# A minibinder against an Actinomycetes protein-tyrosine-phosphatase

The target was a protein-tyrosine-phosphatase from Actinomycetes.

Target sequence: MLSVLVVCTGNICRSPAAQLVLGSALDDSVAVTSAGTGAVVGAPVAPRMAGLLSGRGLDPSGFVARPLTEGLVRSADVVLAMTRGHRAAVLELAPAALRRSFLLTELAVIAERLGPGTARSEDAARLAEVVAAAPRARASLDLDRDAPDVEDPYGRTDDVYRRVLDRIEAEAARLVAALRR

Starting binder sequence: MKKKKKSKEEIEDDVKLFVQTHGDNHFDVLKKYFKEVSKVKNQYDEIIKALREYLGEETFEKKKKEIQKMFDELQ

This is the structural model for those sequences.
Amino acid sequence: MLSVLVVCTGNICRSPAAQLVLGSALDDSVAVTSAGTGAVVGAPVAPRMAGLLSGRGLDPSGFVARPLTEGLVRSADVVLAMTRGHRAAVLELAPAALRRSFLLTELAVIAERLGPGTARSEDAARLAEVVAAAPRARASLDLDRDAPDVEDPYGRTDDVYRRVLDRIEAEAARLVAALRR
Amino acid sequence: MKKKKKSKEEIEDDVKLFVQTHGDNHFDVLKKYFKEVSKVKNQYDEIIKALREYLGEETFEKKKKEIQKMFDELQ
């Protein structure tokens, strides 16, 4: 089983949403969890995000926010950061994660550029193939253009929360489509 | 687990990814990275060359003393 760790600040809006969306979109060969660089430890998914997730058929009720730790980064096969700042924080905790930590949208773009793979049985096998080949492809990316940060919805309007969740769902669907080519 | 000597291309890719993440800051993170993942002895010049390329000449010259100090410990 391949482990994916999603990282944001509070672990109550963006990374719980990405955890649930990716967990639903990927097959059982991939385990998706999340943590925060400044987590609201013990908190559930923020009410507005929880409401949106429930409306999309996802179940946020068992989620508990937790701090990002060096141990979590070291144990994850892949780290997905919501922003460049989150990726920087991951690398400050565990520099060895440089080649296996990505922005949310970066991984989908890389998978698309690499084209169809050779592993076709499960999402974990294809994702591992993409991660192994990624360093060359990602080094040519323009991150501002190709993989912009995921906007922070906390303290903002319902439209911002919806836009963020729509973005996360779109990027997850993009990644899954690329993995299954 | 085992450290490996990185190819010239691997070093260039790693430095580019670092600069994309940290810009001209946090060179101590890059040092920690290379200490953890590779046998960087005798590769110091390749790291510096890549930093010059991806930071650009003007930025590199402004940070040259900091870069030199941080990477002397890798030799």
């Amino acid at each position: 089983m391949l482990s994916v760790l999603v990282v944001c600040t509070g672990n109550i809006c963006r990374s719980p949403a990405a955890q649930l969306v990716l967990g639903s979109a990927l097959d059982d060969s991939v385990a998706v969890t999340s943590a925060g660089t400044g987590a609201v430890v013990g908190a559930p998914v923020a009410p507005r995000m929880a409401g949106l997730l429930s409306g999309r058929g996802l179940d946020p009720s068992g989620f508990v926010a937790r701090p990002l730790t060096e141990g979590l980064v070291r144990s994850a096969d892949v780290v997905l950061a919501m922003t460049r700042g989150h990726r920087a924080a991951v690398l400050e905790l565990a520099p060895a994660a440089l080649r296996r930590s990505f922005l949310l949208t970066e991984l989908a773009v890389i998978a698309e550029r690499l084209g169809p793979g050779t592993a076709r049985s499960e999402d974990a096998a294809r994702l591992a193939e993409v991660v192994a080949a990624a360093p060359r492809a990602r080094a040519s990316l323009d991150l501002d253009r190709d993989a912009p940060d995921v906007e922070d919805p906390y303290g903002r309007t319902d439209d911002v929360y919806r836009r963020v969740l729509d973005r996360i769902e779109a990027e997850a669907a993009r990644l899954v489509a690329a993995l299954r080519r | 687990m085992k450290k490996k000597k990185k190819s010239k291309e691997e070093i260039e890719d790693d430095v580019k990814l670092f600069v994309q993440t940290h810009g001209d800051n946090h060179f101590d993170v890059l040092k920690k990275y290379f200490k953890e993942v590779s046998k960087v002895k005798n590769q110091y010049d390749e790291i510096i060359k890549a930093l010059r390329e991806y930071l650009g000449e003007e930025t590199f010259e402004k940070k040259k003393k900091e870069i030199q100090k941080m990477f002397d410990e890798l030799q």

All structures here were modelled, and every effect on binding is a prediction drawn from them rather than a measurement.

## The first helix opposite Ala88 and Arg136

The binder mutation H22V left predicted affinity about level with that of the template, the best design so far and initially the starting sequence. His22, in the first helix, lay against target Ala88, and valine kept that contact. The imidazole ring therefore seemed dispensable, but the mutation was not retained.

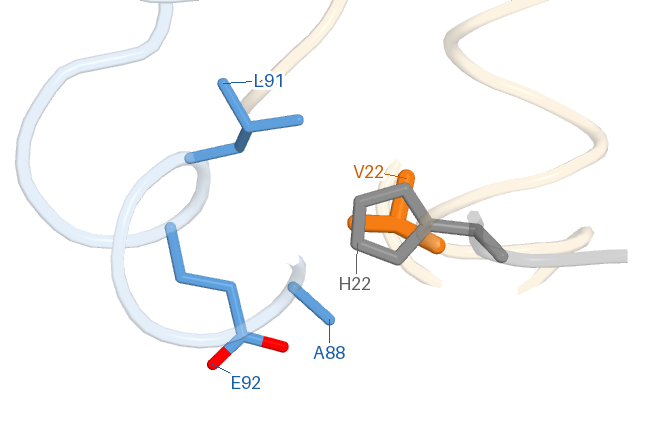
H22V near target Ala88, Leu91 and Glu92, with the old side chain in gray, the new one in orange and target residues in blue. Each close-up shows one of several predicted models, with close polar atoms joined by dashes; a bond that most other predictions lack is treated as absent in the text.

With H22W, the binder was less likely to bind, by the model. Where histidine had rested on target Ala88, the tryptophan mutant found no reliable placement on the target. The bulky indole may have been hard to accommodate, and His22 stayed.

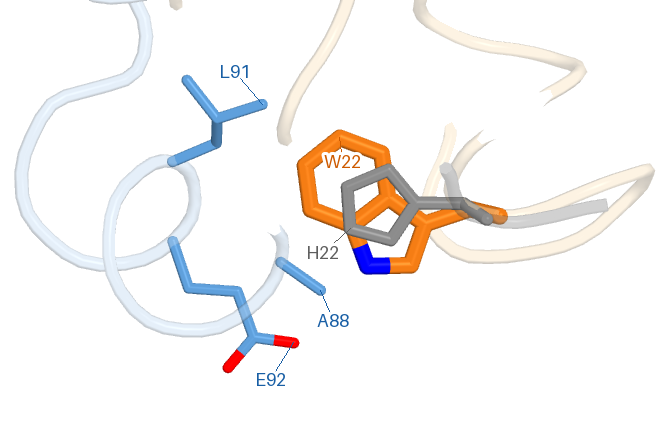
H22W with target Ala88, Leu91 and Glu92.

Earlier in the same helix, E9S was predicted to be harmful and was discarded. Glu9 only grazed target Arg136, yet with serine the modelled complex became uncertain. So light a contact hardly explains the result, although longer-range attraction to the arginine may have mattered.

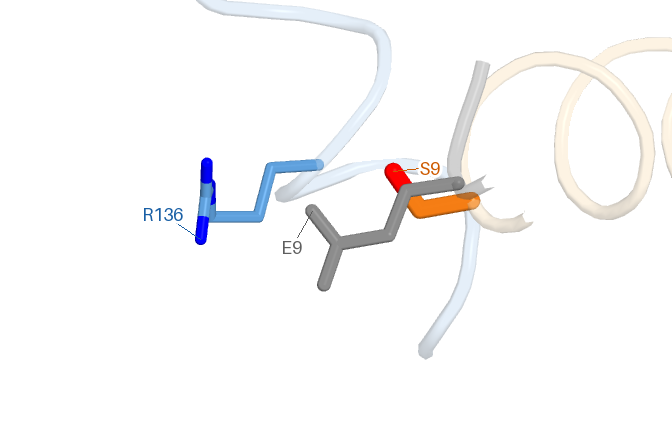
E9S beside target Arg136.

Predicted affinity fell with E9G, which also left the binding geometry unresolved. Like serine, glycine removes the negative charge near target Arg136 and favors a helix less than glutamate does. Either effect could account for both mutants, and the template kept Glu9.

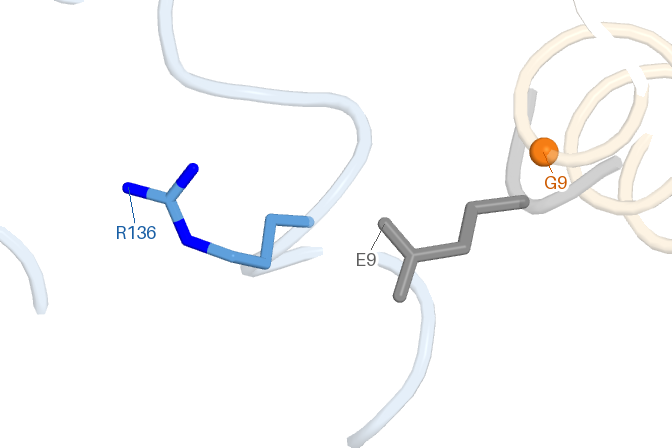
E9G beside target Arg136.

Combining L17M and H22F made the binder less likely to bind, by the model. In the template, Leu17 of the first helix sat against target Leu98 and Arg138, and His22 against Ala88. The mutant gave no trustworthy complex, so neither mutation could be singled out, and the pair was dropped.

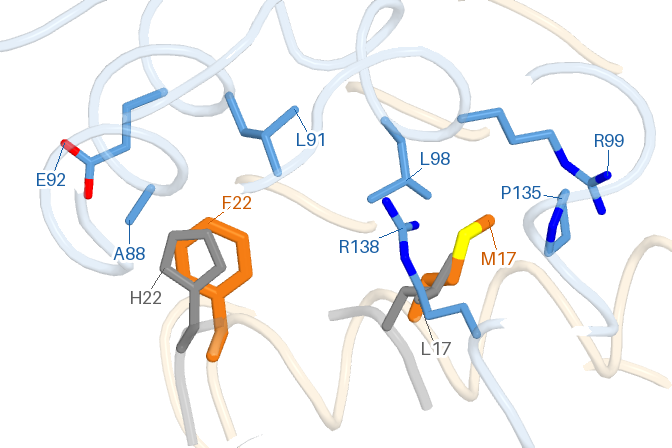
L17M and H22F with target Ala88, Leu91, Glu92, Leu98, Arg99, Pro135 and Arg138.

## The surface around target Glu92

Predicted affinity rose with H26K. His26, in the loop between the binder's first and second helices, had scarcely reached target Glu92, whereas lysine lay along it and formed a salt bridge. A longer, positively charged side chain probably suited this acidic residue better than a mostly neutral histidine. The mutant became the template.

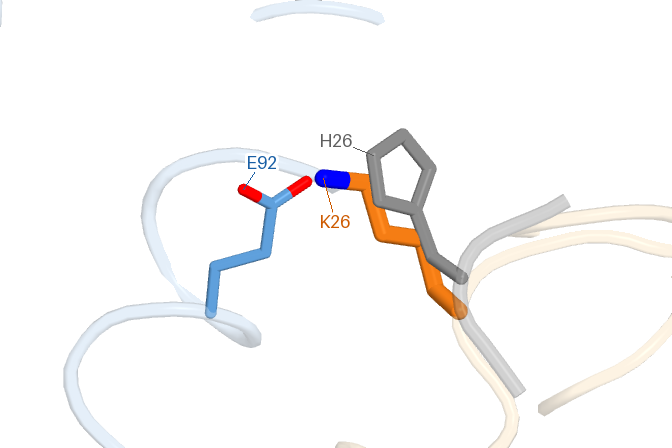
H26K beside target Glu92.

On this background, H22F was predicted to be helpful and was carried forward. His22 had been touching target Ala88 and Leu91, and phenylalanine kept both while extending to Glu92. Its nonpolar ring plausibly covered this patch more fully, without the bulk of tryptophan. The earlier mutant containing H22F had also carried L17M and lacked Lys26, so either difference might explain the contrast.

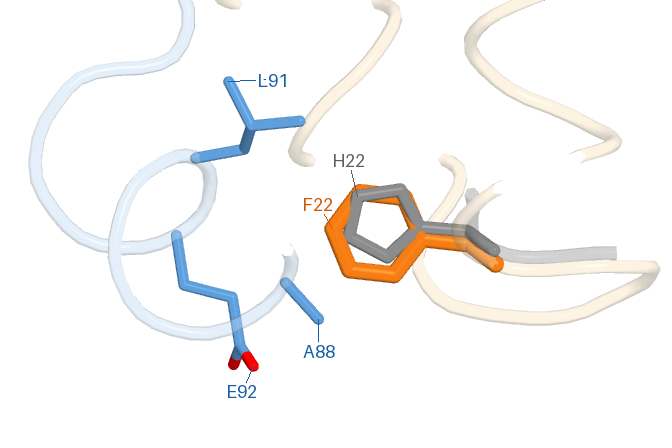
H22F with target Ala88, Leu91 and Glu92.

## The N-terminal region and target Arg99

K6L and E12F together made the binder more likely to bind, by the model, and both entered the template. Lys6, in the N-terminal loop, had placed a positive charge near target Arg99, which leucine merely brushed. Position 12, in the first helix, made no persistent target contact as either residue.

Elsewhere, binder Glu10 exchanged a backbone hydrogen bond to Arg99 for a salt bridge, and Gln20 gained contact with target Leu143. However, binder Thr21 lost contact with Leu91, and Lys4 came near Arg99, introducing another like-charge pairing. Better charge matching at positions 6 and 10 may have contributed, but neither mutation could be credited alone.

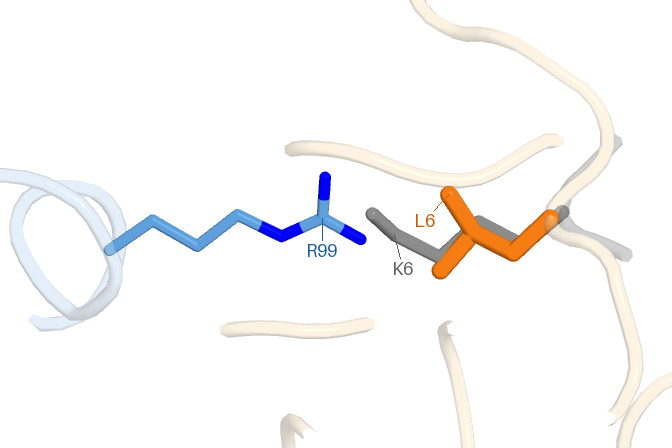
K6L beside target Arg99.

## The middle of the first helix and neighboring contacts

F22K caused a large fall in predicted affinity and was rejected. Phenylalanine had covered target Ala88, Leu91 and Glu92, but lysine left that patch and lay against Arg84. Binder Lys26 also stopped packing against Glu92. A charged side chain was apparently a poor substitute on this largely nonpolar surface.

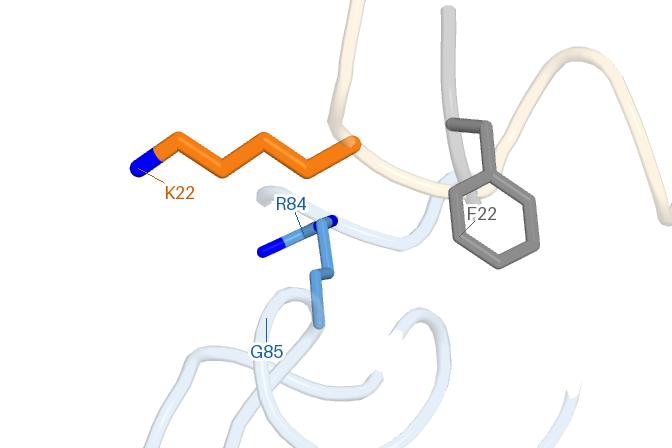
F22K with target Arg84 and Gly85, showing the old binder superimposed on the new pose.

The pair L17E and K32R was predicted to be roughly neutral. Glu17 kept leucine's contacts with target Leu98 and Arg138, reached Arg87, and formed salt bridges with both arginines. In the second helix, Arg32 stayed against target Pro95, as lysine had, and added hydrogen bonds to the backbone of Glu92 and Leu93. Meanwhile, binder Lys16 lost its packing on Ala139, and Gln20 its packing on Leu143. These losses, or the cost of stripping water from charged groups, may have offset the new bonds. The template was unchanged.

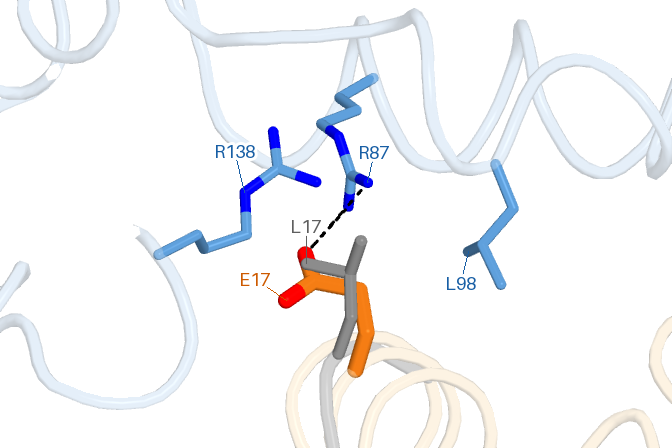
L17E with target Arg87, Leu98 and Arg138.

## The contacts at target Pro95 and Arg99

Predicted affinity barely moved with K4L and K32R, and the pair was set aside. Leucine removed the N-terminal loop's positive charge near target Arg99 but made no lasting contact of its own. Arg32 again rested on target Pro95 and hydrogen-bonded to the Glu92 backbone. Neither apparent improvement was reflected in the overall prediction.

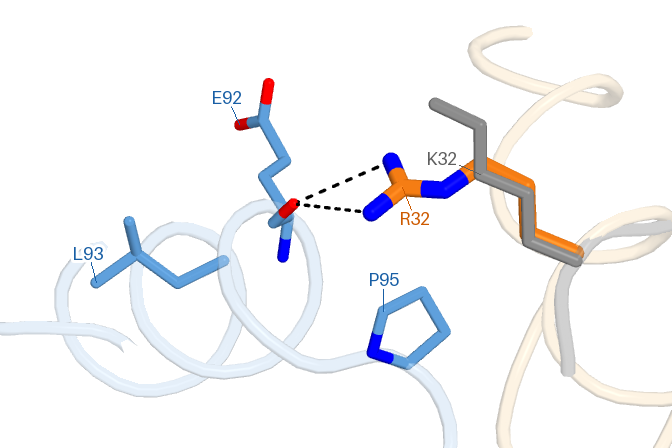
K32R with target Glu92, Leu93 and Pro95.

Alone, K32R was predicted to be harmless but brought no gain, so Lys32 remained. Arginine preserved the contact with target Pro95 and added the same bond to the Glu92 backbone, which perhaps only replaced a bond to water. By comparison, K4L had seemingly contributed little to the preceding mutant.

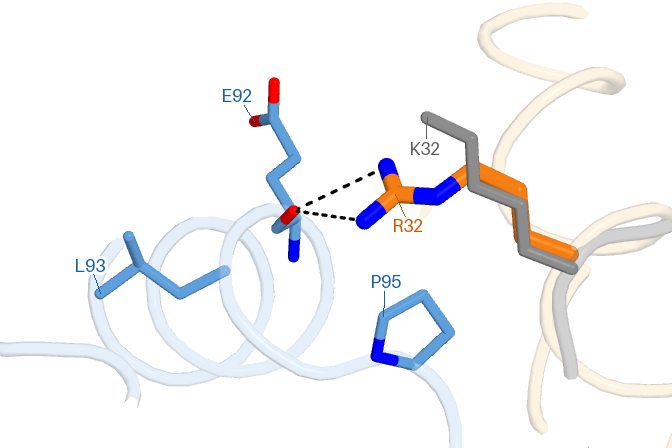
K32R alone, with target Glu92, Leu93 and Pro95.

## The surface from target Leu143 to Arg99

A mutant carrying K4L and Q20N was about as likely to bind as the template, by the model, and was not adopted. Leu4 again gave up lysine's proximity to target Arg99. Gln20, in the first helix, had hydrogen-bonded to the backbone of target Leu141 and touched Leu143, whereas the shorter asparagine held neither contact. Those interactions appeared to matter little, unless K4L masked their loss.

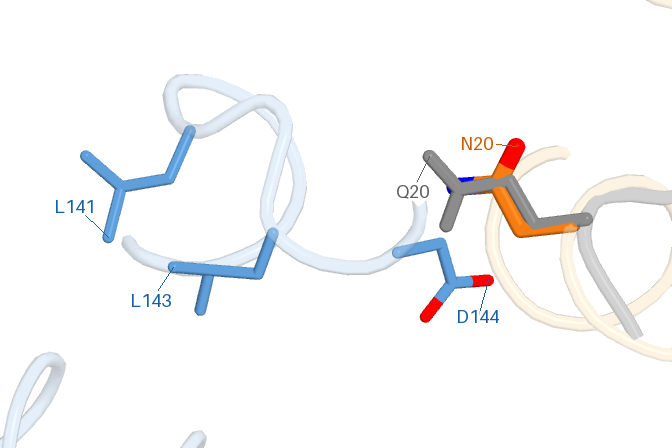
Q20N with target Leu141, Leu143 and Asp144.

L17V with Q20V left predicted affinity essentially unchanged, and the template stood. Although smaller than leucine, Val17 still met target Leu98 and Arg138. Val20 lost glutamine's contacts and only skimmed target Arg84, Arg87 and Asp144, while binder Thr21 gained packing against Arg87. This supported the inference that Gln20 was dispensable.

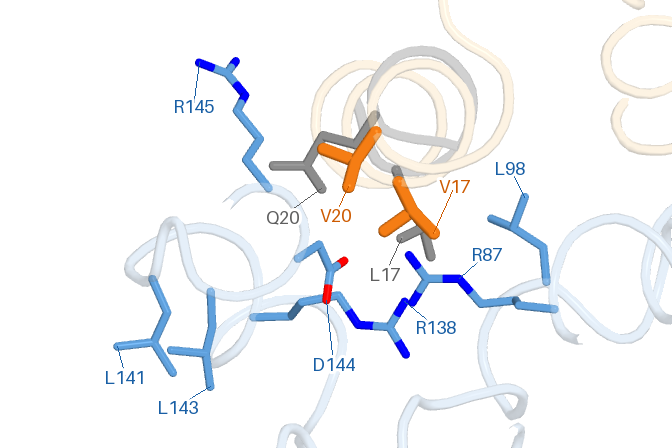
L17V and Q20V with target Arg87, Leu98, Arg138, Leu141, Leu143, Asp144 and Arg145.

E10K, in the first helix, was predicted to be harmful. Glutamate had formed a salt bridge with target Arg99, and lysine instead pressed a like charge against it. Binder Lys4 no longer lay near the arginine, but any relief was evidently insufficient. Turning attraction into repulsion probably explained the decline, and Glu10 was kept.

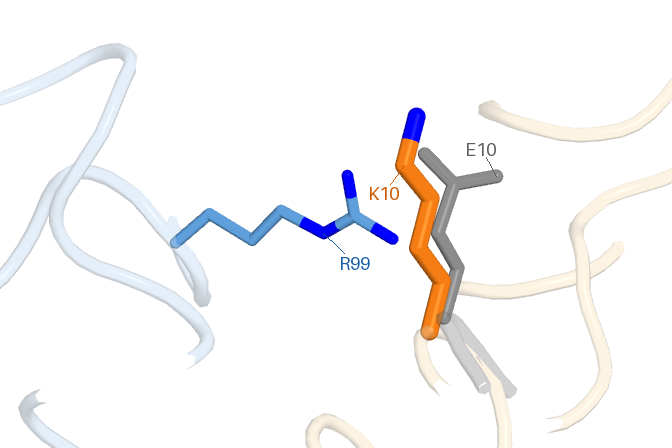
E10K beside target Arg99.

L17M made no appreciable difference to predicted affinity and was not kept. Methionine preserved leucine's contacts with target Leu98 and Arg138 and also reached Arg99. Its flexible nonpolar chain seemed an adequate substitute, at least in this template.

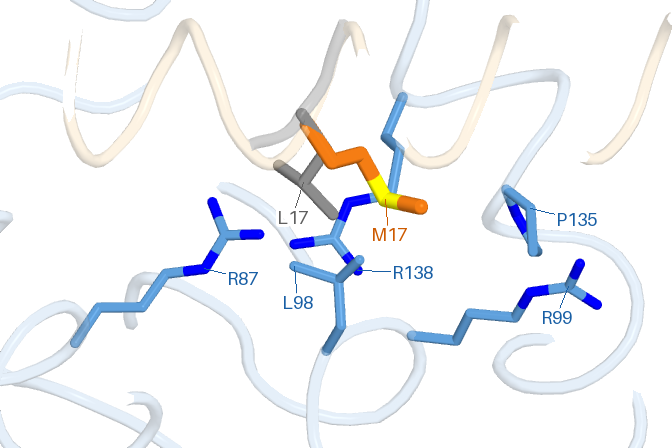
L17M with target Arg87, Leu98, Arg99, Pro135 and Arg138.

## The interface as a whole

The best design carried K6L, E12F, H22F and H26K. By the model, it was far more likely to bind than the starting design, and its interface was predicted with confidence.

Final binder sequence: MKKKKLSKEEIFDDVKLFVQTFGDNKFDVLKKYFKEVSKVKNQYDEIIKALREYLGEETFEKKKKEIQKMFDELQ

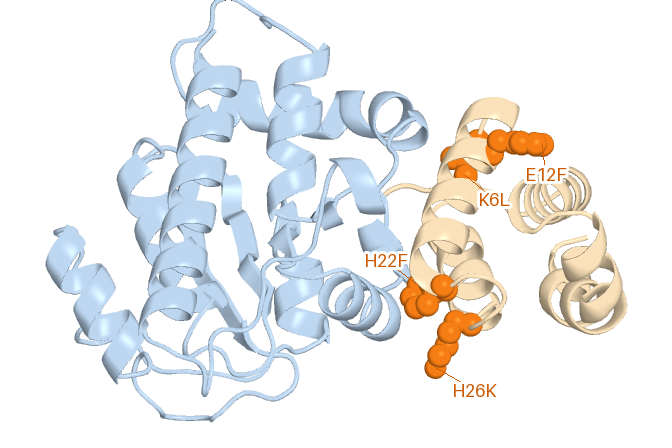
The whole final complex, with the target in pale blue, the binder in pale orange and side chains that differ from the start as orange spheres.

The predictions favored phenylalanine at binder position 22, over target Ala88, Leu91 and Glu92, together with lysine at position 26 to pair with Glu92. They also favored glutamates at positions 9 and 10, facing target Arg136 and Arg99. Leu6 and Phe12 were favored only as a pair.

Other binder residues supported the modelled interface but were never varied. Asp13, Asp14 and Glu36 formed salt bridges with target Arg136, Arg99 and Arg74, respectively, while Lys16 and Thr21 hydrogen-bonded to the Ala139 backbone and Arg87. Val29, Tyr33 and Val37 together covered the largely nonpolar stretch of target Leu91, Pro95, Ala96 and Leu98.

Binder positions 4, 17, 20 and 32 appeared tolerant, mostly in paired mutations, and extra polar bonds at 17 and 32 brought no predicted gain. In the backgrounds tested, the predictions argued against serine or glycine at position 9, lysine at 10, tryptophan at 22 and, most strongly, lysine at 22.